Engineer: The target is a CYTH domain-containing protein from Archaea, and the binder is a 91-residue minibinder. Here are the two chains, each numbered from its first residue.
Target sequence: MDVEFSEKKLDLKERRRFQELIEKSPLTRQFKSIRLRLKRYGKQGKRTKYAITGEAETQEGKVIRAEGVDWRFGMALKELFSKLIRQSKKKR
Starting binder: SRRRRLRRRRERLSGQAMRLFIELLALFGNDIETEEALEASRGGSGRYRRRLRAEIARLRREARRTGREAERVQRRLERVLAAEAAEEAAQ

Computed backbone of the complex, before any changes:
Amino acid sequence: MDVEFSEKKLDLKERRRFQELIEKSPLTRQFKSIRLRLKRYGKQGKRTKYAITGEAETQEGKVIRAEGVDWRFGMALKELFSKLIRQSKKKR
Amino acid sequence: SRRRRLRRRRERLSGQAMRLFIELLALFGNDIETEEALEASRGGSGRYRRRLRAEIARLRREARRTGREAERVQRRLERVLAAEAAEEAAQ
Repeated sequence: MDVEFSEKKLDLKERRRFQELIEKSPLTRQFKSIRLRLKRYGKQGKRTKYAITGEAETQEGKVIRAEGVDWRFGMALKELFSKLIRQSKKKR
Repeated sequence: SRRRRLRRRRERLSGQAMRLFIELLALFGNDIETEEALEASRGGSGRYRRRLRAEIARLRREARRTGREAERVQRRLERVLAAEAAEEAAQ
């Protein structure tokens, strides 16, 4: 399964960690590929808001899109993947 | 039947594995965010740096807790995935 972050938010070690998390996850049974894009909102010294857009291809070849938005990066990731998983199950 | 019970157990384990993975994603993101805050604190003005150092101290404590939580979640995920593999092999 291929995972790609379109922005350079993660350095090389962090990208490797993320890739390993995905490859060892249950997602490999549902998706062929996942592409992520990160947007950040906010000024220096102020709270950052994260929006992560994901485009995933299911094993059946269907393309689904979702977005996770939160003031914390980890919560935005969680929301995004929860939505992708939910949408993949609705579309048997 | 035995087959039906094994299938249901596998489904429960698969659901648990997915939930653990989602939690692991959240912890991974918290870890990245904490490291970013630490990097952003370099080179600031004295007053600005003092405020950031207090924030960084809080974030360092959170990062340590998050790292320990992530390790625990990863071990649970590995156990659940191993159990799934063992059930599959027994069929």
How does the starting design sit?

Analyst: Everything here, from the structures to the effects on binding, is computed; none of it is measured. In the model, the binder's first helix does most of the work. Its Met18, Phe21, Ile22, Leu24, Leu25 and Phe28 lie against a largely nonpolar target surface that includes Leu21, Ile22, Pro26, Leu27, Phe81 and Ile85. Further along, the binder's acids meet target bases: Glu23 pairs with Lys78, Asp31 with Arg17, and Glu36 with Lys9 and Arg40. Glu33 hydrogen-bonds to the backbone of Phe73, and Glu84 on the second helix pairs with Arg29.

Engineer: Start with Glu36Tyr, on the first helix. Describe its binding consequence.

Analyst: Improvement, by prediction, so Tyr36 joins the parent. Glu36 holds salt bridges with the target's Lys9 and Arg40; Tyr36 gives those up and rests on Leu10 instead. The binder's Glu84 also loses Arg29. An aromatic ring probably suits a nonpolar neighbour like Leu10 better than a charge does.

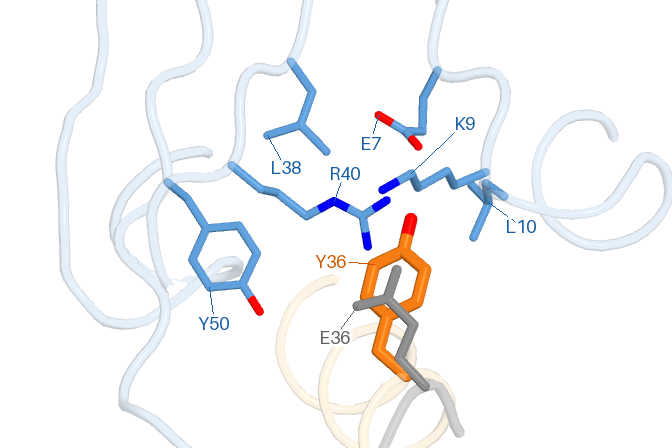
Close-up of Glu36Tyr, with the old side chain in gray, the new one in orange and target residues Glu7, Lys9, Leu10, Leu38, Arg40 and Tyr50 in blue. Dashes in these pictures mark polar contacts in a single prediction; the description keeps to bonds found in a majority of the models.

Engineer: Next is Phe21Trp, a larger aromatic for a smaller one. What is the expected affinity change?

Analyst: A decrease, so the parent keeps Phe21. Phe21 lies against the target's Leu21, Ile22, Ser25, Pro26 and Leu27. Trp21 loses Ile22 and Leu27 and picks up Lys24. Elsewhere Ile32 loses Phe73, while Glu23, Ala26 and Asn30 gain contacts with Lys78 or Gly74. Trp's extra bulk may fit this patch less well.

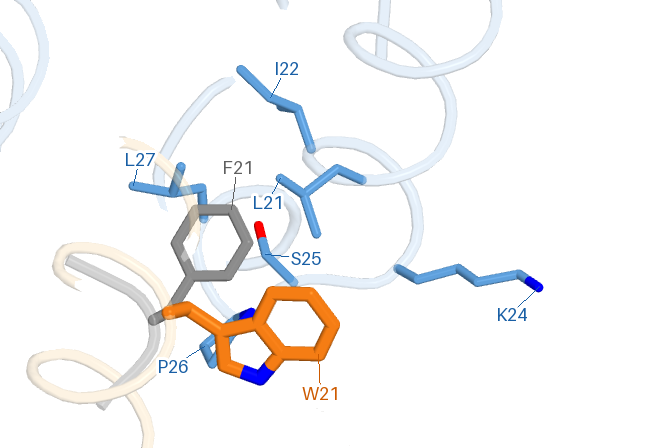
Close-up of Phe21Trp beside target residues Leu21, Ile22, Lys24, Ser25, Pro26 and Leu27.

Engineer: Say we engineer Met18Asn/Phe21Glu into the binder. Gain, loss, or no real change in binding?

Analyst: Loss, and a large one in the predictions; the parent stands. In the parent, Met18 touches the target's Pro26, Leu27 and Ile85, and Phe21 covers its five-residue patch. The variant has no reliable placement, so there are no new contacts to read. The cause stays open, as does the share each change has in it.

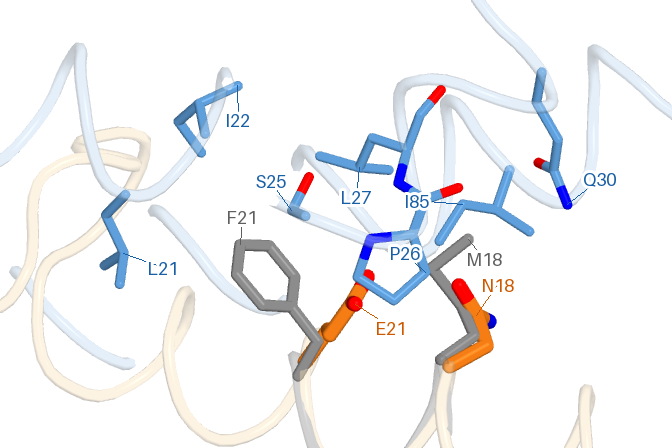
Close-up of Met18Asn/Phe21Glu, the variant laid onto the earlier design's pose, with target residues Leu21, Ile22, Ser25, Pro26, Leu27, Gln30 and Ile85.

Engineer: Now Met18Asn again, this time with Ile32Leu. Better, worse or tie?

Analyst: Better, as modelled, and both changes enter the parent. Asn18 leaves Pro26 and Leu27 but keeps Ile85 and gains a hydrogen bond to the target's Gln30. Leu32 keeps Leu10 and Glu14 and drops Phe73. Nearby, Ile22 reaches Ser82, Leu25 reaches Leu21, and Asn30 bonds to the backbone of Gly74. Polar Asn18 meeting polar Gln30 may contribute, but the pair can't be split here.

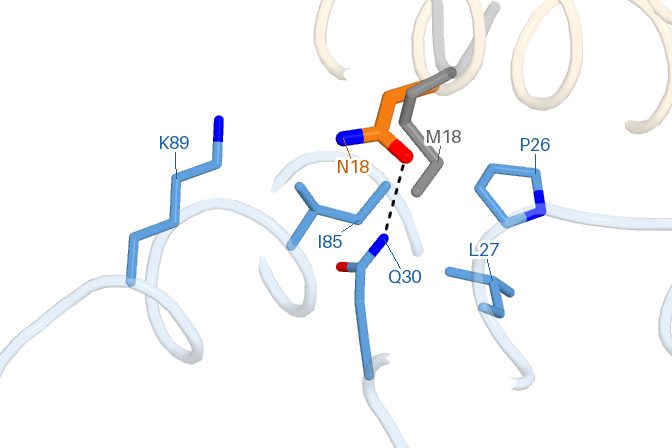
Close-up of Met18Asn beside target residues Pro26, Leu27, Gln30, Ile85 and Lys89.

Engineer: Could you give me your verdict on Phe21Glu/Phe28Leu: a help, a hindrance, or neither?

Analyst: A hindrance, predicted to be severe, and the parent is unchanged. Glu21 swaps the nonpolar patch for Arg17 and Arg72, forming salt bridges with both. Phe28 sits on Arg17, Phe18 and Leu21 in the parent; Leu28 lies on Gly74, Met75 and Lys78. The whole binder adopts a different pose, so these contacts reflect a general move as well as the two changes. New charge pairs evidently don't make up for it.

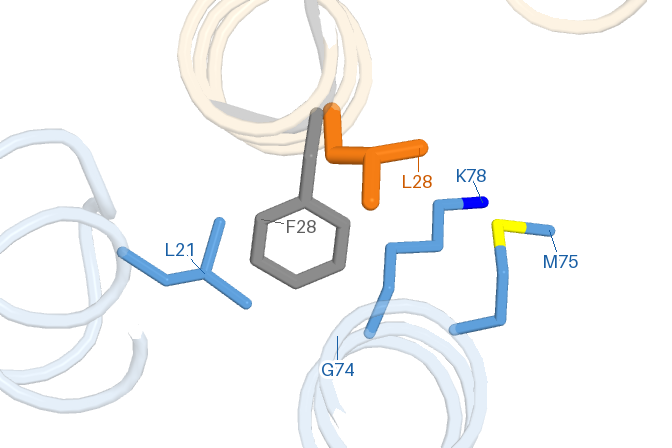
Close-up of Phe28Leu, the old binder laid onto the new pose, with target residues Leu21, Gly74, Met75 and Lys78.

Engineer: Add a third change to that pair: Phe21Glu/Phe28Leu/Tyr36Phe. The binding consequence?

Analyst: Decline, again a large one by prediction, so none of the three is kept. In the parent, Tyr36 hydrogen-bonds to Glu14 and to the backbone of Lys9. Phe36 has no hydroxyl to do that, but the model can't place this variant dependably, so its contacts give no explanation. Nor can the blame be divided.

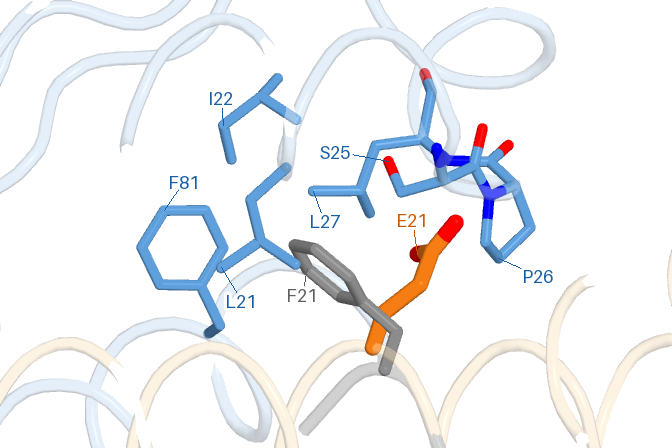
Close-up of Phe21Glu, the variant laid onto the earlier design's pose, with target residues Leu21, Ile22, Ser25, Pro26, Leu27 and Phe81.

Engineer: Take a single change, Glu33Trp. What affinity change do you expect?

Analyst: A large decrease, and the parent keeps its glutamate. Glu33 is busy: it hydrogen-bonds to the target's Tyr50 and to the backbone of Phe73, forms a salt bridge with Arg72, and packs against Tyr50 and Phe73. The variant's pose is too uncertain to show what Trp33 touches. Still, Trp has no negative charge to offer Arg72, which is a likely part of the loss.

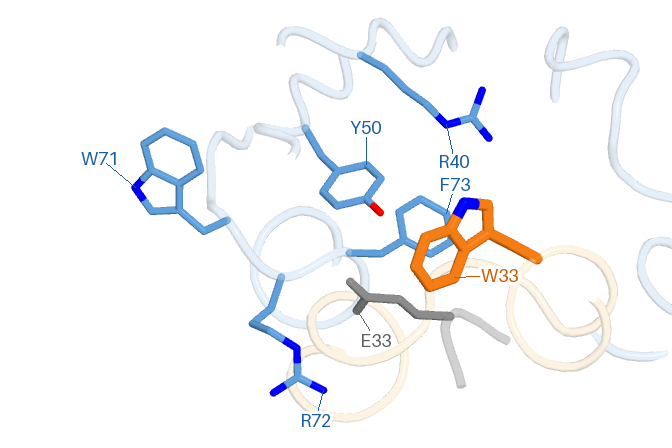
Close-up of Glu33Trp, the variant laid onto the earlier design's pose, with target residues Arg40, Tyr50, Trp71, Arg72 and Phe73.

Engineer: Say we engineer in Ala17Leu/Leu25Ile/Gln74Met, with the last change on the second helix. Gain, loss, or no real change?

Analyst: A heavy loss in the predictions; the parent carries on as it was. Leu17 moves from Pro26 to Val3. Ile25 keeps Phe81 but loses the target's Phe18 and Leu21. Met74, where Gln74 only grazes Pro26, now lies on Met1, Leu38, Tyr50 and Phe73. The binder sits differently overall, and more nonpolar contact at one position doesn't rescue it. Which change is responsible is unclear.

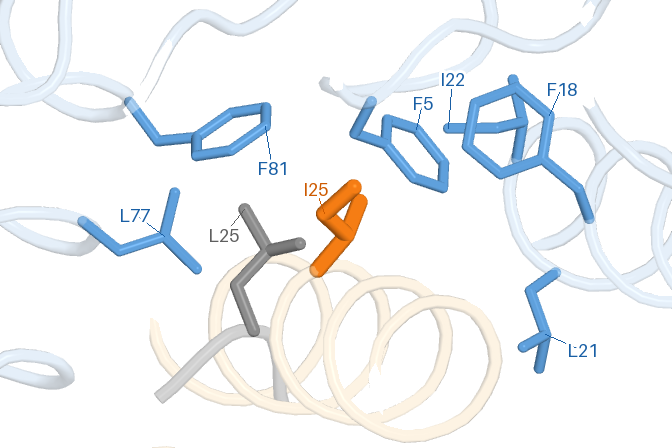
Close-up of Leu25Ile beside target residues Phe5, Phe18, Leu21, Ile22, Leu77 and Phe81.

Engineer: Phe21Glu/Arg64Glu next. Tag it better, worse or tie.

Analyst: Much worse, by prediction, and neither change is adopted. Arg64, on the second helix, has no lasting contact with the target in the parent, whereas Phe21 has its full patch. That points suspicion at position 21, but only suspicion: the variant has no trustworthy pose, and the changes come together.

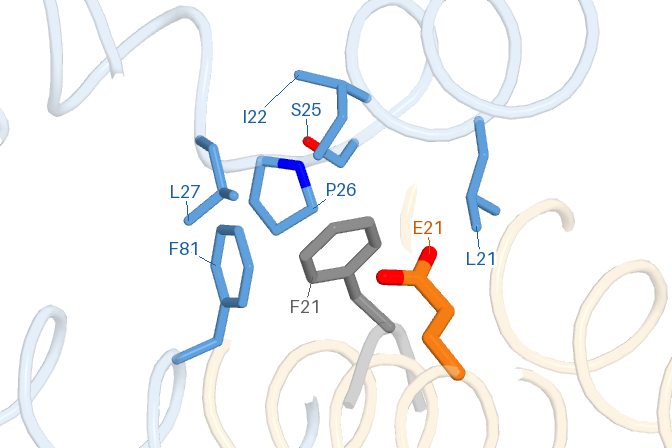
Close-up of Phe21Glu, the variant laid onto the earlier design's pose, with target residues Leu21, Ile22, Ser25, Pro26, Leu27 and Phe81.

Engineer: What about Asn18Gly/Leu25Tyr/Glu33Ala: a help, a hindrance, or neither?

Analyst: A serious hindrance, as computed, so the parent holds. The changes remove Asn18's side chain, which bonds to Gln30, and Glu33's acid, which pairs with Arg72. They also put a bulkier, more polar residue where Leu25 meets Phe18, Leu21 and Phe81. Losing the charge at 33 is a plausible contributor, but no dependable pose emerges to confirm it or to weigh the other two.

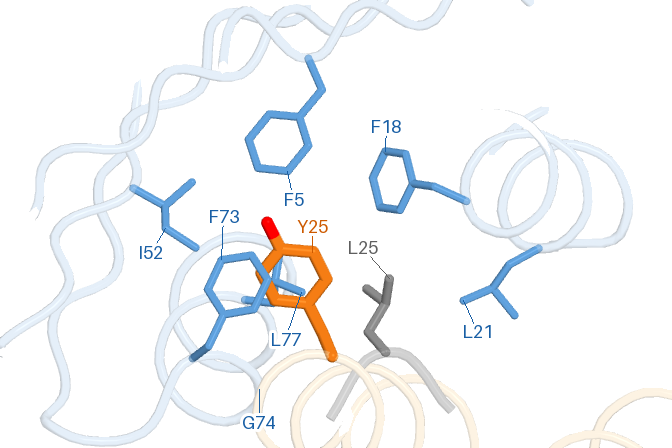
Close-up of Leu25Tyr, the variant laid onto the earlier design's pose, with target residues Phe5, Phe18, Leu21, Ile52, Phe73, Gly74 and Leu77.

Engineer: Asn18Met puts the original residue back, on its own. A verdict on the consequence?

Analyst: Decline, according to the model, and Asn18 stays in the parent. Met18 recovers Pro26 and Leu27 and keeps Ile85, but loses the hydrogen bond to Gln30. Leu25 trades Leu21 for Leu77, Ile22 loses Ser82, Leu24 loses Leu21, and the binder's Leu38 gains Tyr50 and Phe73. Because this change stands alone, it shows asparagine favored over methionine in this parent. The lost polar contact is a likely reason.

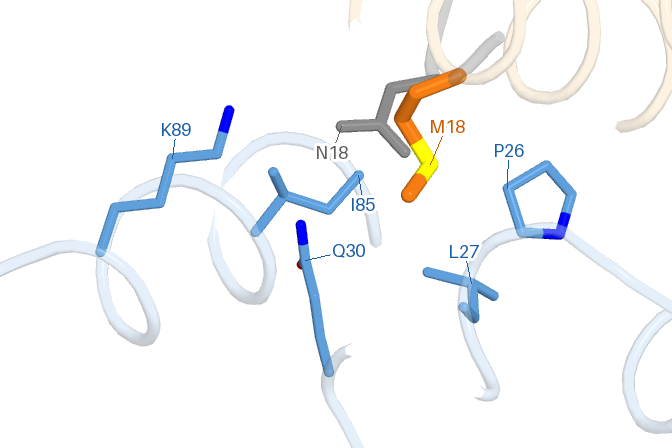
Close-up of Asn18Met beside target residues Pro26, Leu27, Gln30, Ile85 and Lys89.

Engineer: Then Asn18Met/Phe21Tyr. What is the expected affinity change?

Analyst: A steep decrease, and the parent remains. Asn18Met alone is already predicted to be worse, and pairing it with Phe21Tyr goes further down. Tyr21 adds a hydroxyl where Phe21 faces mostly nonpolar residues, which may not suit the patch. With no settled pose, the contacts can't test that.

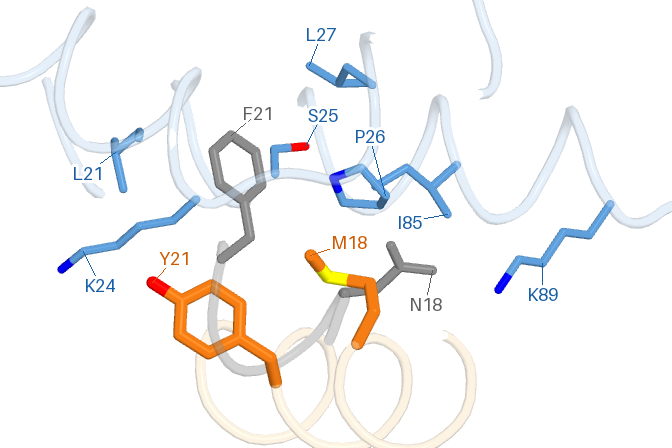
Close-up of Asn18Met/Phe21Tyr beside target residues Leu21, Lys24, Ser25, Pro26, Leu27, Ile85 and Lys89.

Engineer: Say we engineer in Asn18Gln/Leu81Asn, a longer amide plus a change on the second helix. Gain, loss, or no real change?

Analyst: Loss, and a big one in the predictions; the parent is untouched. Gln18 keeps the bond to Gln30 but leaves Ile85. Leu81 makes only a glancing contact with Arg29, and Asn81 makes none that lasts. The pose shifts, costing Leu25 its contact with Leu21, Glu33 its bond to Tyr50, and Tyr36 its bond to Glu14. So the Gln30 bond is not enough by itself, though the two changes can't be separated.

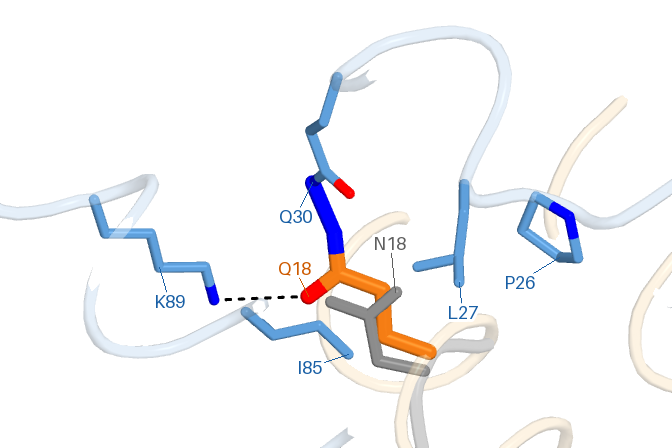
Close-up of Asn18Gln beside target residues Pro26, Leu27, Gln30, Ile85 and Lys89.

Engineer: Asp31Glu keeps the charge and lengthens the side chain. Better, worse or tie?

Analyst: Tie, as predicted, so the parent keeps Asp31. Either acid pairs with the target's Arg17, which fits the unchanged outcome. Around it, Phe21 gains Phe81, Phe28 gains Leu77, and Gln74 bonds to the backbone of Lys24. Against that, Ile22 loses Ser82 and Ile85, and Glu23 loses Lys78.

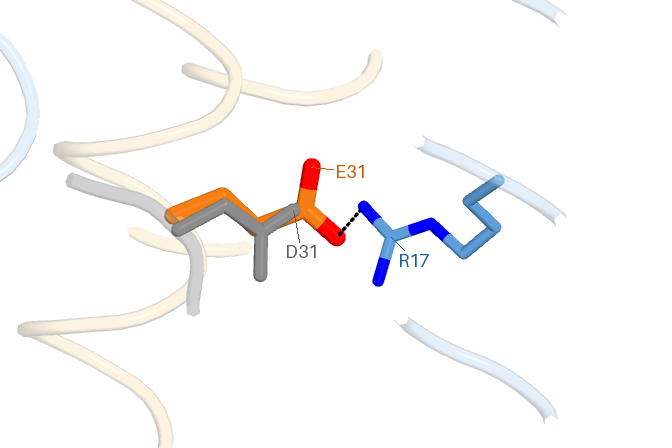
Close-up of Asp31Glu beside target residue Arg17.

Engineer: Now Phe21Glu/Asp31Glu/Tyr36Phe. A help, a hindrance, or neither?

Analyst: A help, by prediction, and all three changes enter the parent. Glu21 keeps Pro26 and Leu27 but leaves Leu21, Ile22 and Ser25. Glu31 no longer holds Arg17. Phe36 gives up Tyr36's hydrogen bonds, stays on Glu14, and adds Arg17 and Phe18. Ile22 gains Leu27, Leu25 gains Leu77 and Leu32 gains Arg17, while Asn18 and Ile22 lose Ile85 and Leu24 loses Leu21. Phe36's nonpolar ring against Phe18 may help, but no single change earns the credit. Phe21Glu does badly in every earlier combination, and the contacts don't show why this one differs.

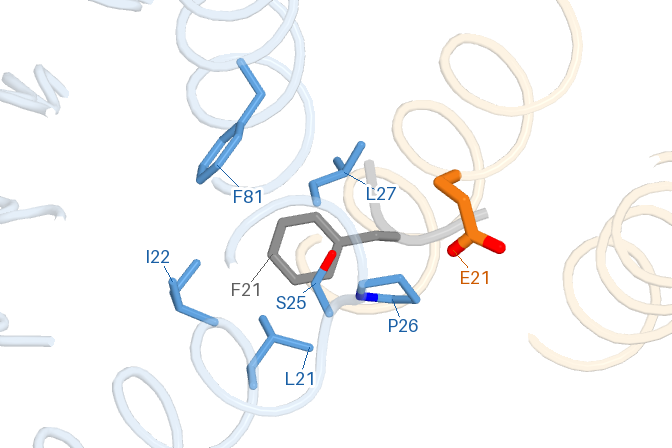
Close-up of Phe21Glu beside target residues Leu21, Ile22, Ser25, Pro26, Leu27 and Phe81.

Engineer: And Asn18Leu/Phe36Asn, which swaps polar for nonpolar at one position and the reverse at the other. One word?

Analyst: None: the predicted binding is about the same, and the parent stays. Leu18 packs against Gln30 instead of hydrogen-bonding to it. Asn36 hydrogen-bonds to Arg17 but loses the packing on Glu14 and Phe18. Each change trades one kind of contact for another, though a gain at one position could be hiding a loss at the other.

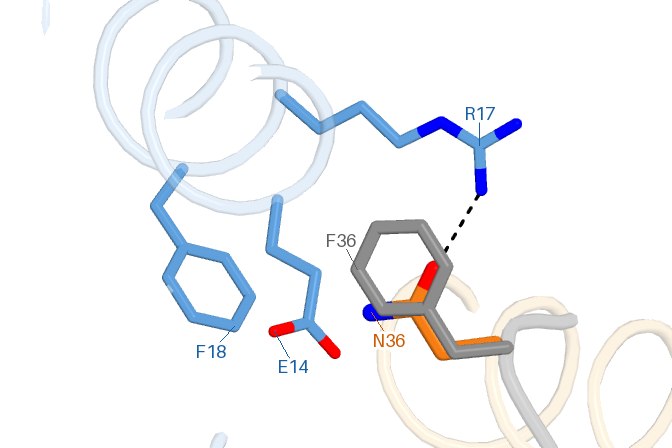
Close-up of Phe36Asn beside target residues Glu14, Arg17 and Phe18.

Engineer: So which design finishes as the overall best?

Analyst: The parent from the Phe21Glu/Asp31Glu/Tyr36Phe variant. Against the starting design it carries Met18Asn/Phe21Glu/Asp31Glu/Ile32Leu/Glu36Phe, and it is predicted to bind far better, with a confidently modelled interface.
Final binder: SRRRRLRRRRERLSGQANRLEIELLALFGNELETEFALEASRGGSGRYRRRLRAEIARLRREARRTGREAERVQRRLERVLAAEAAEEAAQ

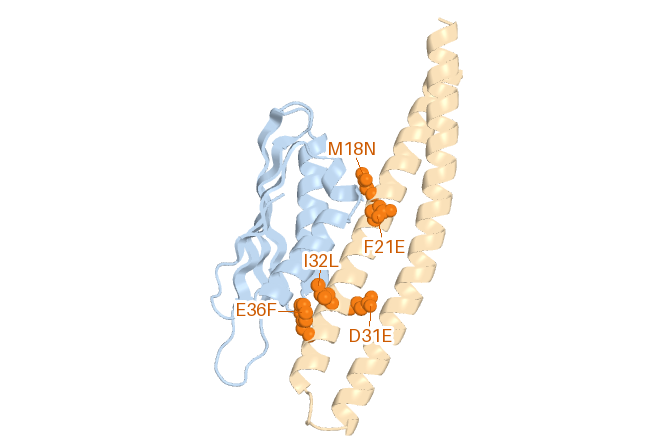
The whole final complex, with the target in pale blue, the binder in pale orange, and the side chains that differ from the start as orange spheres.

Engineer: What does this target want from a binder?

Analyst: The predictions favor a first helix that is nonpolar in the middle and acidic where it meets the target's arginines. Glu33 is the clearest case: it serves Tyr50, Arg72 and the backbone of Phe73, and both variants that replace it fall far behind, one of them by that change alone. Keep an acid there. Glu35 and Glu55 also form salt bridges in the final model, with Arg17 and Arg72, though neither is tested.

Leu25 and Ile22 fill the nonpolar stretch around Leu27, Leu77 and Phe81. Replacing Leu25 with isoleucine or tyrosine goes with large predicted losses, and so does trimming Phe28 to leucine, but always alongside other changes. Keeping both is the cautious choice.

Position 18 favors asparagine over methionine. Leucine may be tolerated, since it ties alongside Phe36Asn. Position 36 favors tyrosine over glutamate, and phenylalanine works in the final combination; asparagine there is unresolved. Position 31 accepts either acid.

Position 21 needs the most care. Tryptophan is predicted to be worse than phenylalanine, and glutamate succeeds only alongside Asp31Glu and Tyr36Phe, so it should not be copied by itself into another design. Above all, avoid giving up the acid at 33, and avoid counting a new contact as a gain when the whole pose has moved.